# Reading an antibody interface with ribosomal protein uL29

Our target is large ribosomal subunit protein uL29 from Kosmotoga olearia: MKATELQKFTDEELKQMLDDLKRKLMDLRFQLEMNKLTNTSQIKFVKRDIARIKTILRGRELGVRR

Our starting binder is this antibody Fv: VH: QVQLVQSGAEVKKPGASVKVSCKASGYTFTRHYMHWVRQAPGQGLEWMGRIVPDDGKTKYAPRLQDRVTMTRDTSTSTVYMELSSLRSEDTAVYYCARGSEDSIFTIEVWGQGTTVTVSS VL: DVVMTQSPLSLPVTLGQPASISCKSSQSLYFLAFLYYLNWFQQRPGQSPRRLIYKVSNRDSGVPDRFSGSGSGTDFTLKISRVEAEDVGVYYCMQSLFGPWTFGQGTRLEIK

Modelled complex:
């Protein structure tokens, strides 16, 4: 997944994606605590995507990526 | 509570245009995307596009973008879909459909549908 | 455009028995890490569609718990654990990430 593809979404769409990823992260952490998570690298990838979306939204707020 | 009430059935000739209205009630009109989806007789569902009622911005399915126009009137909480240069394959039921409280990446509420018949 | 392919297209089922509907995408719906925007709709005869499930497995309020969704990547499934007479209709999957949004061709569920 590329950062340039995320730029095609509106602020509201990105905010929805961010919320969905945060809920996914919470679910993955719960699965890890229950020893049910087989691919623990999922947590790392979800955190990375959260950071990417936050960076884009902040850039738009500052007027650097319109 | 939430309702989408569409305009009545239309019969058109090839080459004409049709404009279908969708009046929304029971929620804050500008807080949800409005989609249009059509269904030809005996066929599946085809997404046509959507409008953001707050600012009027649209996205259309590429297959239809030359012929479809979506507009809204916030004072009447109404969305319009206009399809021009009608062909017989445009015969379908046309639905307006509202996005979801849970996610803007889905459709939650559907209008009753408007039958458009294109025949010579 | 992402093509959504459903199977079977016609699904006769005996009352009380399970039913399973497959939906496959022409390309992976993996865009954000392990998050999929895949929806299921039911259209009863003569009615508008209604949403059953969004984001793969989230059941709409008022949808019975006998309906469940699962899947990832390109392969998604809607299951009905015990089919009832009111379940007659056509079921559609829809992907809602890549534009244009696209539906599967539909699966007609009928009681044998």
């Amino acid at each position: 997944m590329k950062a340039t593809e995320l730029q095609k979404f509106t602020d509201e769409e990105l905010k929805q994606m961010l919320d969905d990823l945060k809920r996914k992260l919470m679910d993955l952490r719960f699965q890890l605590e229950m020893n049910k998570l087989t691919n623990t690298s999922q947590i790392k990838f979800v955190k990375r995507d959260i950071a990417r979306i936050k960076t884009i939204l902040r850039g738009r707020e500052l007027g650097v990526r319109r | 509570q939430v309702q989408l009430v569409q305009s009545g059935a239309e019969v058109k000739k090839p080459g004409a245009s049709v404009k279908v209205s969708c009046k929304a009630s029971g929620y804050t009109f500008t807080r949800h995307y409005m989609h249009w989806v059509r269904q030809a007789p005996g066929q599946g569902l085809e997404w046509m596009g959507r409008i953001v009622p707050d600012d009027g911005k649209t996205k259309y399915a590429p297959r239809l973008q030359d012929r479809v126009t979506m507009t809204r009137d916030t004072s009447t909480s109404t969305v319009y879909m206009e399809l021009s240069s009608l062909r017989s394959e445009d015969t379908a039921v046309y639905y307006c459909a509202r996005g979801s409280e849970d996610s803007i990446f889905t459709i939650e509420v559907w209008g009753q549908g408007t039958t458009v018949t294109v025949s010579s | 455009d992402v093509v959504m392919t459903q199977s079977p297209l016609s699904l006769p089922v005996t009352l009380g028995q399970p039913a399973s509907i497959s939906c496959k995408s022409s390309q992976s719906l993996y865009f954000l890490a392990f998050l999929y925007y895949l929806n299921w709709f039911q259209q009863r005869p003569g009615q508008s569609p209604r949403r059953l499930i969004y984001k793969v497995s989230n059941r709409d309020s008022g949808v019975p718990d006998r309906f469940s969704g699962s899947g990832s990547g390109t392969d998604f499934t809607l299951k009905i654990s015990r089919v009832e007479a009111e379940d007659v209709g056509v079921y559609y999957c829809m992907q809602s990430l890549f534009g244009p949004w696209t539906f599967g061709q539909g699966t007609r569920l009928e009681i044998k």

The site is mostly helical. The light chain's first binding loop, CDR-L1, covers a hydrophobic patch that includes target Leu6, Phe9, Met17, Leu21 and Phe45, with Asp20 and Asp49 alongside. The heavy chain meets the target around Glu12, Glu13 and Gln16.

We number each chain sequentially, without an antibody scheme. All structures and outcomes are model predictions, so experiments might tell a different story.

## 1. Light-chain Tyr37Leu

For light-chain Tyr37Leu, the model expects binding to fall. This CDR-L1 tyrosine rests against target Met17 and Asp20 and hydrogen-bonds to the aspartate. Leucine, shorter and without a hydroxyl, keeps no lasting contact, which probably explains the loss. The starting design remains the running best.

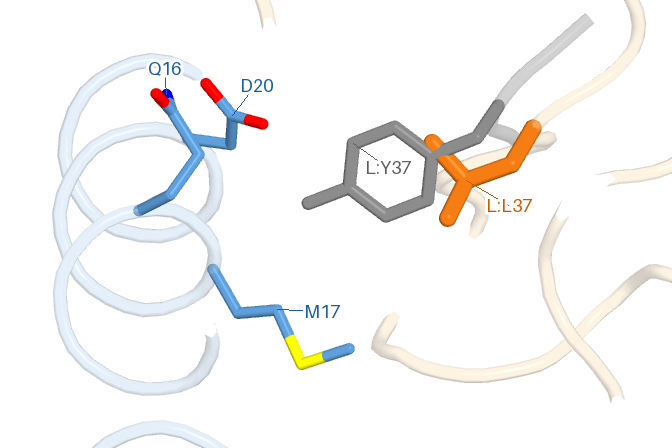
Light-chain Tyr37Leu is shown with the old side chain gray, the new one orange, and target Gln16, Met17 and Asp20 blue. Here and below, any dashes link polar atoms that lie close in one sampled model; the text counts only contacts that most of the models share.

## 2. Heavy-chain Asp102Glu, light-chain Phe31Ile and Ala33Ser

This triple variant, set against the running best, is a stronger predicted binder. Light-chain Ile31 stays on target Leu6 and Phe9, trading Met1 and Met17 for Glu5. Light-chain Ser33 keeps alanine's backbone hydrogen bond to target Asp49 and bonds to it through its hydroxyl too. In CDR-H3, heavy-chain Glu102 gains a backbone hydrogen bond to target Gln16. This round alone cannot divide the credit, and all three replacements go forward.

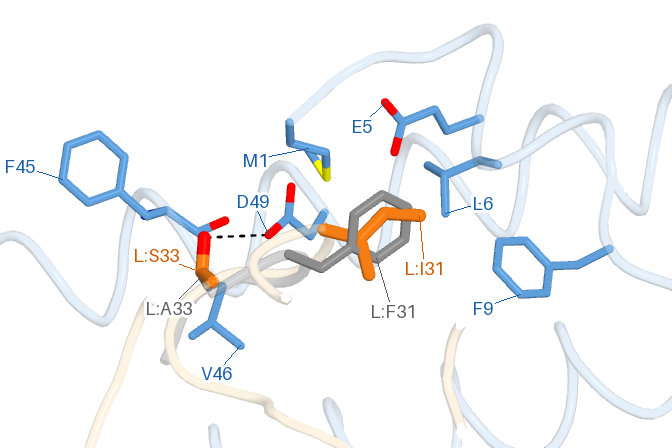
Light-chain Phe31Ile and Ala33Ser appear with target residues including Leu6, Phe9, Phe45 and Asp49.

## 3. Heavy-chain Glu102Asp

After heavy-chain Glu102Asp, computed affinity is about level with the running best. The restored aspartate makes the same backbone bond to target Gln16, so side-chain length seems unimportant here. That points to the light-chain pair as the source of the previous gain. Heavy-chain Glu102 stays.

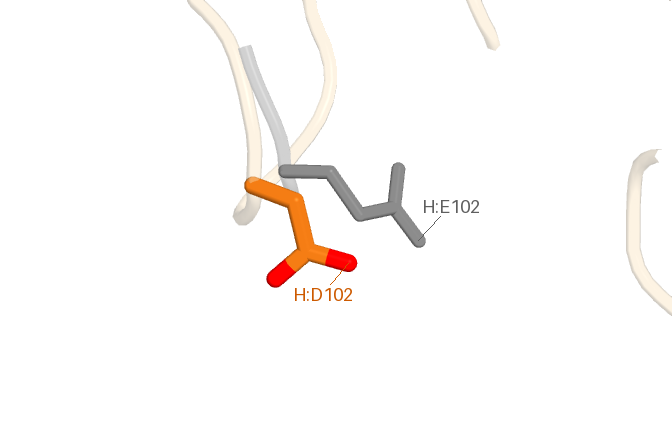
Heavy-chain Glu102Asp is shown with no target residue close enough to draw.

## 4. Light-chain Phe34Thr

Against the target, the light-chain Phe34Thr form is predicted to perform worse than the running best. The CDR-L1 ring lies on target Gln42 and Phe45, whereas threonine meets Lys24 and Val46. Nearby, light-chain Ile31 loses target Leu6. Threonine branches close to the backbone and may unsettle the loop. We keep phenylalanine.

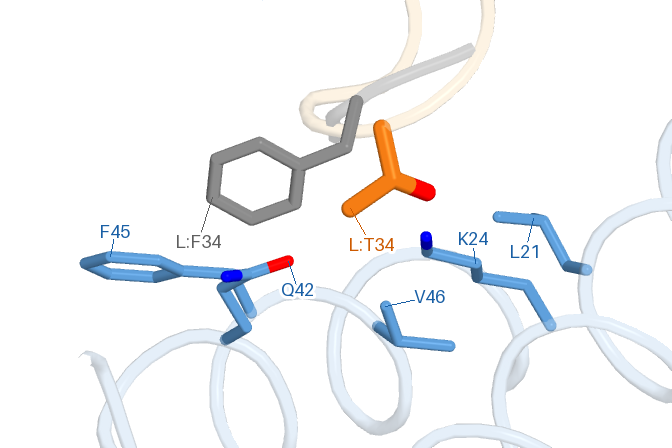
Light-chain Phe34Thr sits among target Leu21, Lys24, Gln42, Phe45 and Val46.

## 5. Light-chain Ile31Phe and Leu32Ile

The predicted call on this pair is weakened binding. Light-chain Leu32 reaches target Met17, Leu21, Asp49 and Ile53; isoleucine, equal in size but differently branched, reaches only Met1 and Met17. Light-chain Phe31, meanwhile, gives up target Leu6 and Phe9. A poorer fit to the hydrophobic patch is the likely cause, though we cannot blame either replacement alone. Neither is kept.

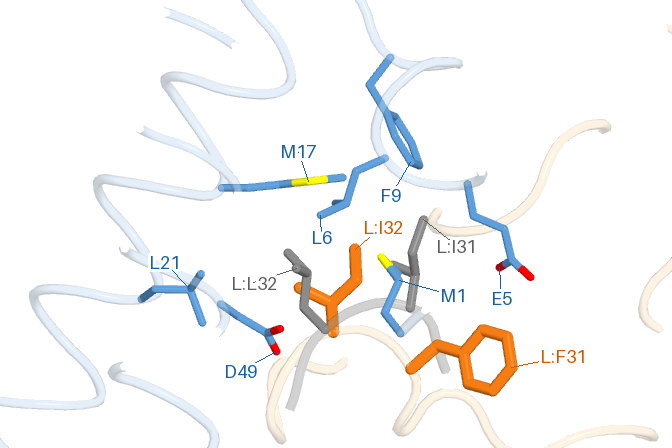
Light-chain Ile31Phe and Leu32Ile appear with target residues including Met1, Leu6, Phe9, Met17 and Leu21.

## 6. Heavy-chain Ser103Asp

With heavy-chain Ser103Asp, the model expects binding to hold. This CDR-H3 serine only grazes target Gln16, so there is little to lose. Aspartate brings a negative charge near target Asp20, but any repulsion seems small or offset by shifts in light-chain contacts. Serine stays.

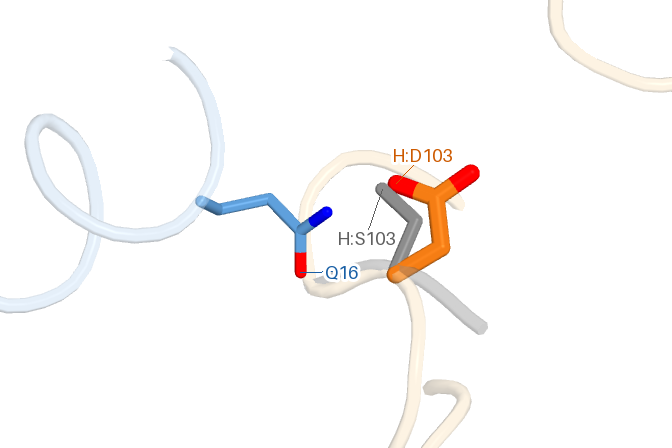
Heavy-chain Ser103Asp is shown beside target Gln16.

## 7. Light-chain Phe34Gly

Compared with the running best, light-chain Phe34Gly is a slightly stronger binder in the model. The ring's contacts with target Gln42 and Phe45 vanish, and glycine merely brushes Lys24, so contacts do not explain the gain. Recall that threonine fares worse here: perhaps backbone freedom matters more than side-chain packing. Glycine goes forward.

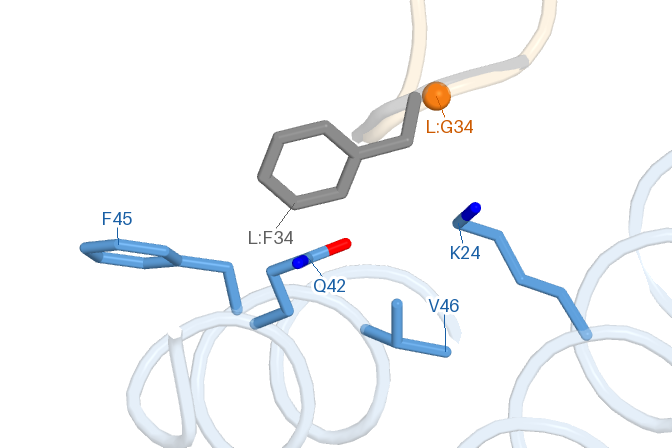
Light-chain Phe34Gly appears with target Lys24, Gln42, Phe45 and Val46.

## 8. Light-chain Tyr30Ile

After light-chain Tyr30Ile, predicted affinity roughly matches the running best. Isoleucine settles against target Met1, which tyrosine hardly reaches. However, light-chain Ile31 loses that methionine, and light-chain Leu32 loses target Leu6 and Ile53. The changes along CDR-L1 may simply cancel, and tyrosine stays.

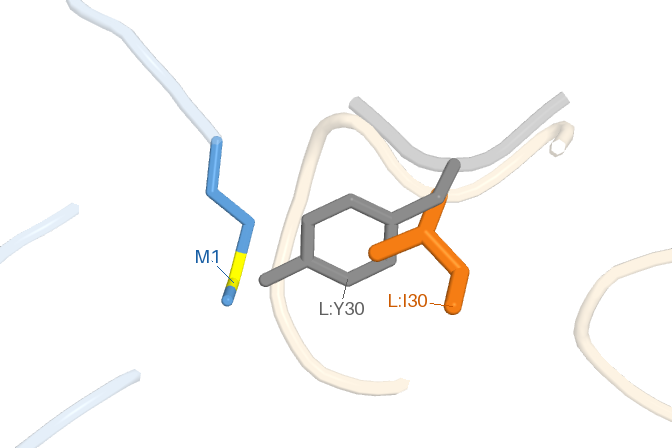
Light-chain Tyr30Ile is shown next to target Met1.

## 9. Heavy-chain Tyr33Arg and light-chain Tyr30Glu

This form is modelled as performing slightly better than the running best. In CDR-H1, heavy-chain Tyr33 only skims target Glu12, while arginine forms salt bridges with Glu12 and Glu13. Light-chain Glu30 makes just a glancing contact with target Lys2. Matching the acidic patch with a positive charge is the plausible explanation, although arginine is not tested alone. Both replacements are kept.

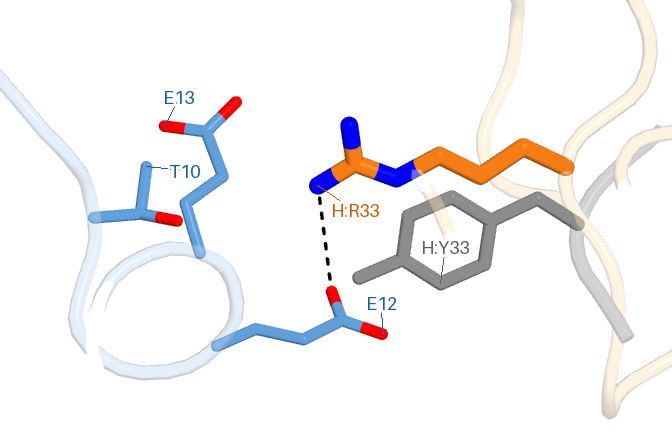
Heavy-chain Tyr33Arg appears with target Thr10, Glu12 and Glu13.

## 10. Light-chain Asp60Ala

For light-chain Asp60Ala, the computed call is slightly improved binding. Neither residue makes a lasting target contact from this CDR-L2 position, so there is no direct explanation. Elsewhere, heavy-chain Arg33 gains packing against target Glu13, and heavy-chain Glu102 loses its bond to target Gln16. Alanine joins the running best.

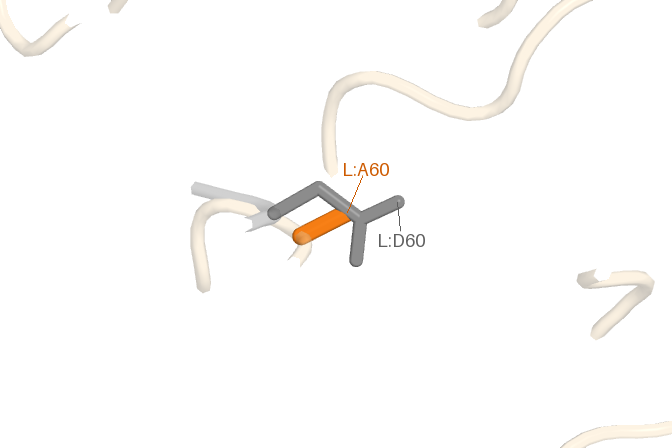
Light-chain Asp60Ala is shown with no target residue within drawing range.

## 11. Heavy-chain Ile104Lys and light-chain Ser33Val

For these two replacements, the model expects binding to stay about the same. In CDR-H3, heavy-chain Lys104 exchanges isoleucine's contact with target Glu13 for a salt bridge to Glu12, while still lying along Glu12 and Gln16. Light-chain Val33 preserves the backbone bond to target Asp49 and adds contact with Val46. Both may be tolerated, or their effects may offset each other. Neither goes forward.

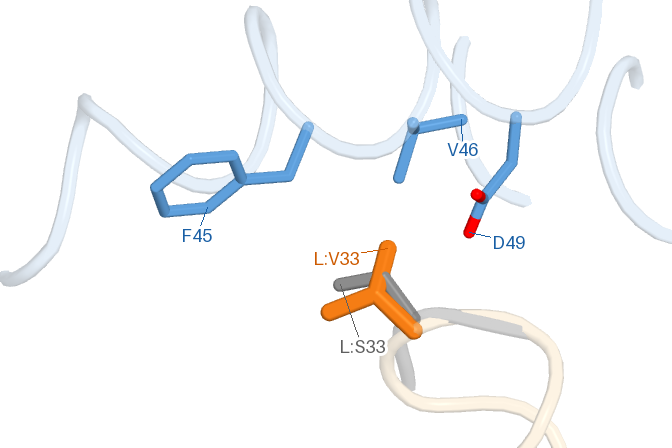
Light-chain Ser33Val appears with target Phe45, Val46 and Asp49.

## 12. Heavy-chain Glu102Gln and light-chain Leu35Trp

Set against the running best, this variant is a far weaker predicted binder. In CDR-L1, tryptophan keeps leucine's contacts with target Asp20 and Leu21, adds Lys24, and hydrogen-bonds to the Asp20 backbone. Heavy-chain Gln102 bonds through its backbone to target Gln16.

Why, then, the drop? Light-chain Tyr37 and Lys55 both lose their packing against target Asp20, suggesting that the bulky ring displaces its neighbours, though glutamine may contribute. We keep neither replacement.

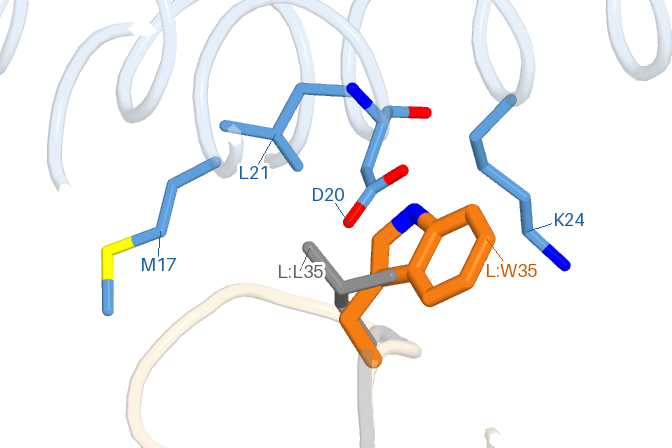
Light-chain Leu35Trp sits beside target Met17, Asp20, Leu21 and Lys24.

## 13. Heavy-chain Glu102Ser and light-chain Lys55His

After these replacements, the binder is expected to lose affinity relative to the running best. Light-chain Lys55, in CDR-L2, forms a salt bridge with target Asp20 despite the nearby Arg23. Histidine, shorter and mostly neutral, scarcely reaches the aspartate. Heavy-chain Ser102 gains a backbone bond to target Gln16, but heavy-chain Arg33 loses target Glu13. Lost charge pairing is a reasonable explanation, with neither replacement isolated. Both are dropped.

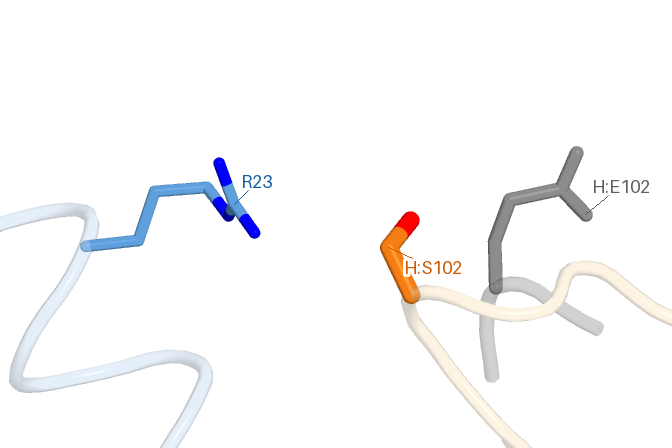
Heavy-chain Glu102Ser is shown with target Arg23.

## 14. Heavy-chain Ser103Asp and light-chain Ser33Pro

This form is predicted to perform worse against the target than the running best. Proline has no backbone NH, and light-chain position 33 loses its hydrogen bond to target Asp49. Heavy-chain Asp103 engages target Gln16 but sits near the like-charged Asp20, while heavy-chain Arg33 loses target Glu13. Because the aspartate alone changes little in round 6, on an earlier background, proline is the likelier cause. Neither is kept.

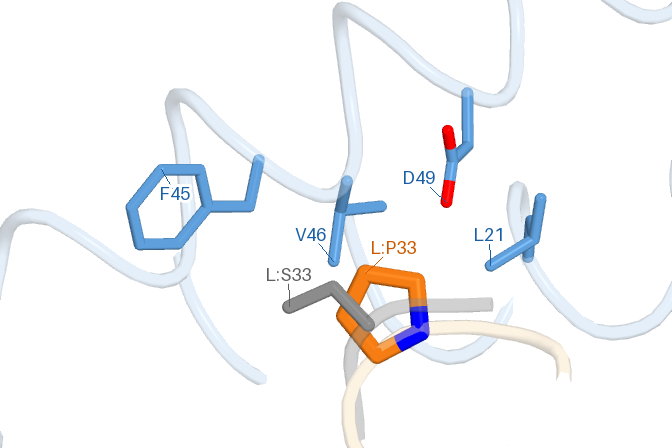
Light-chain Ser33Pro appears with target Leu21, Phe45, Val46 and Asp49.

## What this target wants

The best design overall comes from round 10: VH: QVQLVQSGAEVKKPGASVKVSCKASGYTFTRHRMHWVRQAPGQGLEWMGRIVPDDGKTKYAPRLQDRVTMTRDTSTSTVYMELSSLRSEDTAVYYCARGSEESIFTIEVWGQGTTVTVSS VL: DVVMTQSPLSLPVTLGQPASISCKSSQSLEILSGLYYLNWFQQRPGQSPRRLIYKVSNRASGVPDRFSGSGSGTDFTLKISRVEAEDVGVYYCMQSLFGPWTFGQGTRLEIK

It carries heavy-chain Tyr33Arg and Asp102Glu, with light-chain Tyr30Glu, Phe31Ile, Ala33Ser, Phe34Gly and Asp60Ala. Its predicted binding is far better than the start's, and its interface is modelled with confidence.

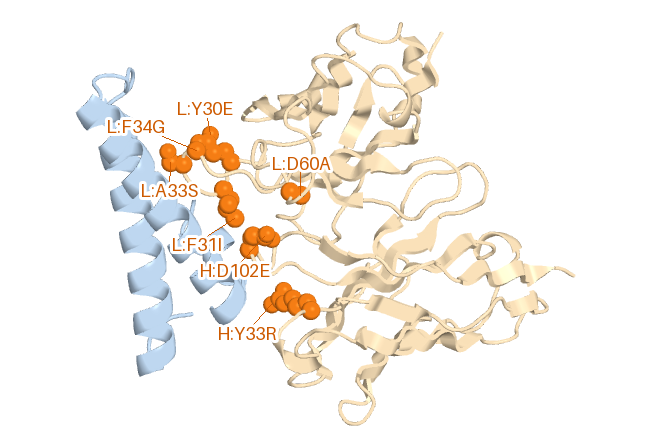
The final complex shows the target in pale blue, the binder in pale orange, and side chains that differ from the start as orange spheres.

The predictions favor aliphatic side chains on the target's hydrophobic patch: light-chain Ile31, Leu32 and Leu35, supported by Leu97. They favor polar partners for the target's aspartates, with light-chain Tyr37 and Lys55 at target Asp20, and a free backbone NH at light-chain position 33 for target Asp49. Glycine has a slight edge at light-chain position 34.

On the heavy chain, the favored design sets Arg33 against target Glu12 and Glu13, while heavy-chain Ile104 and Phe105 cover the helix around target Gln16.

What the predictions discourage is mainly on the light chain: leucine at 37, threonine at 34 and, less certainly because they come in paired replacements, isoleucine at 32, proline at 33, tryptophan at 35 and histidine at 55.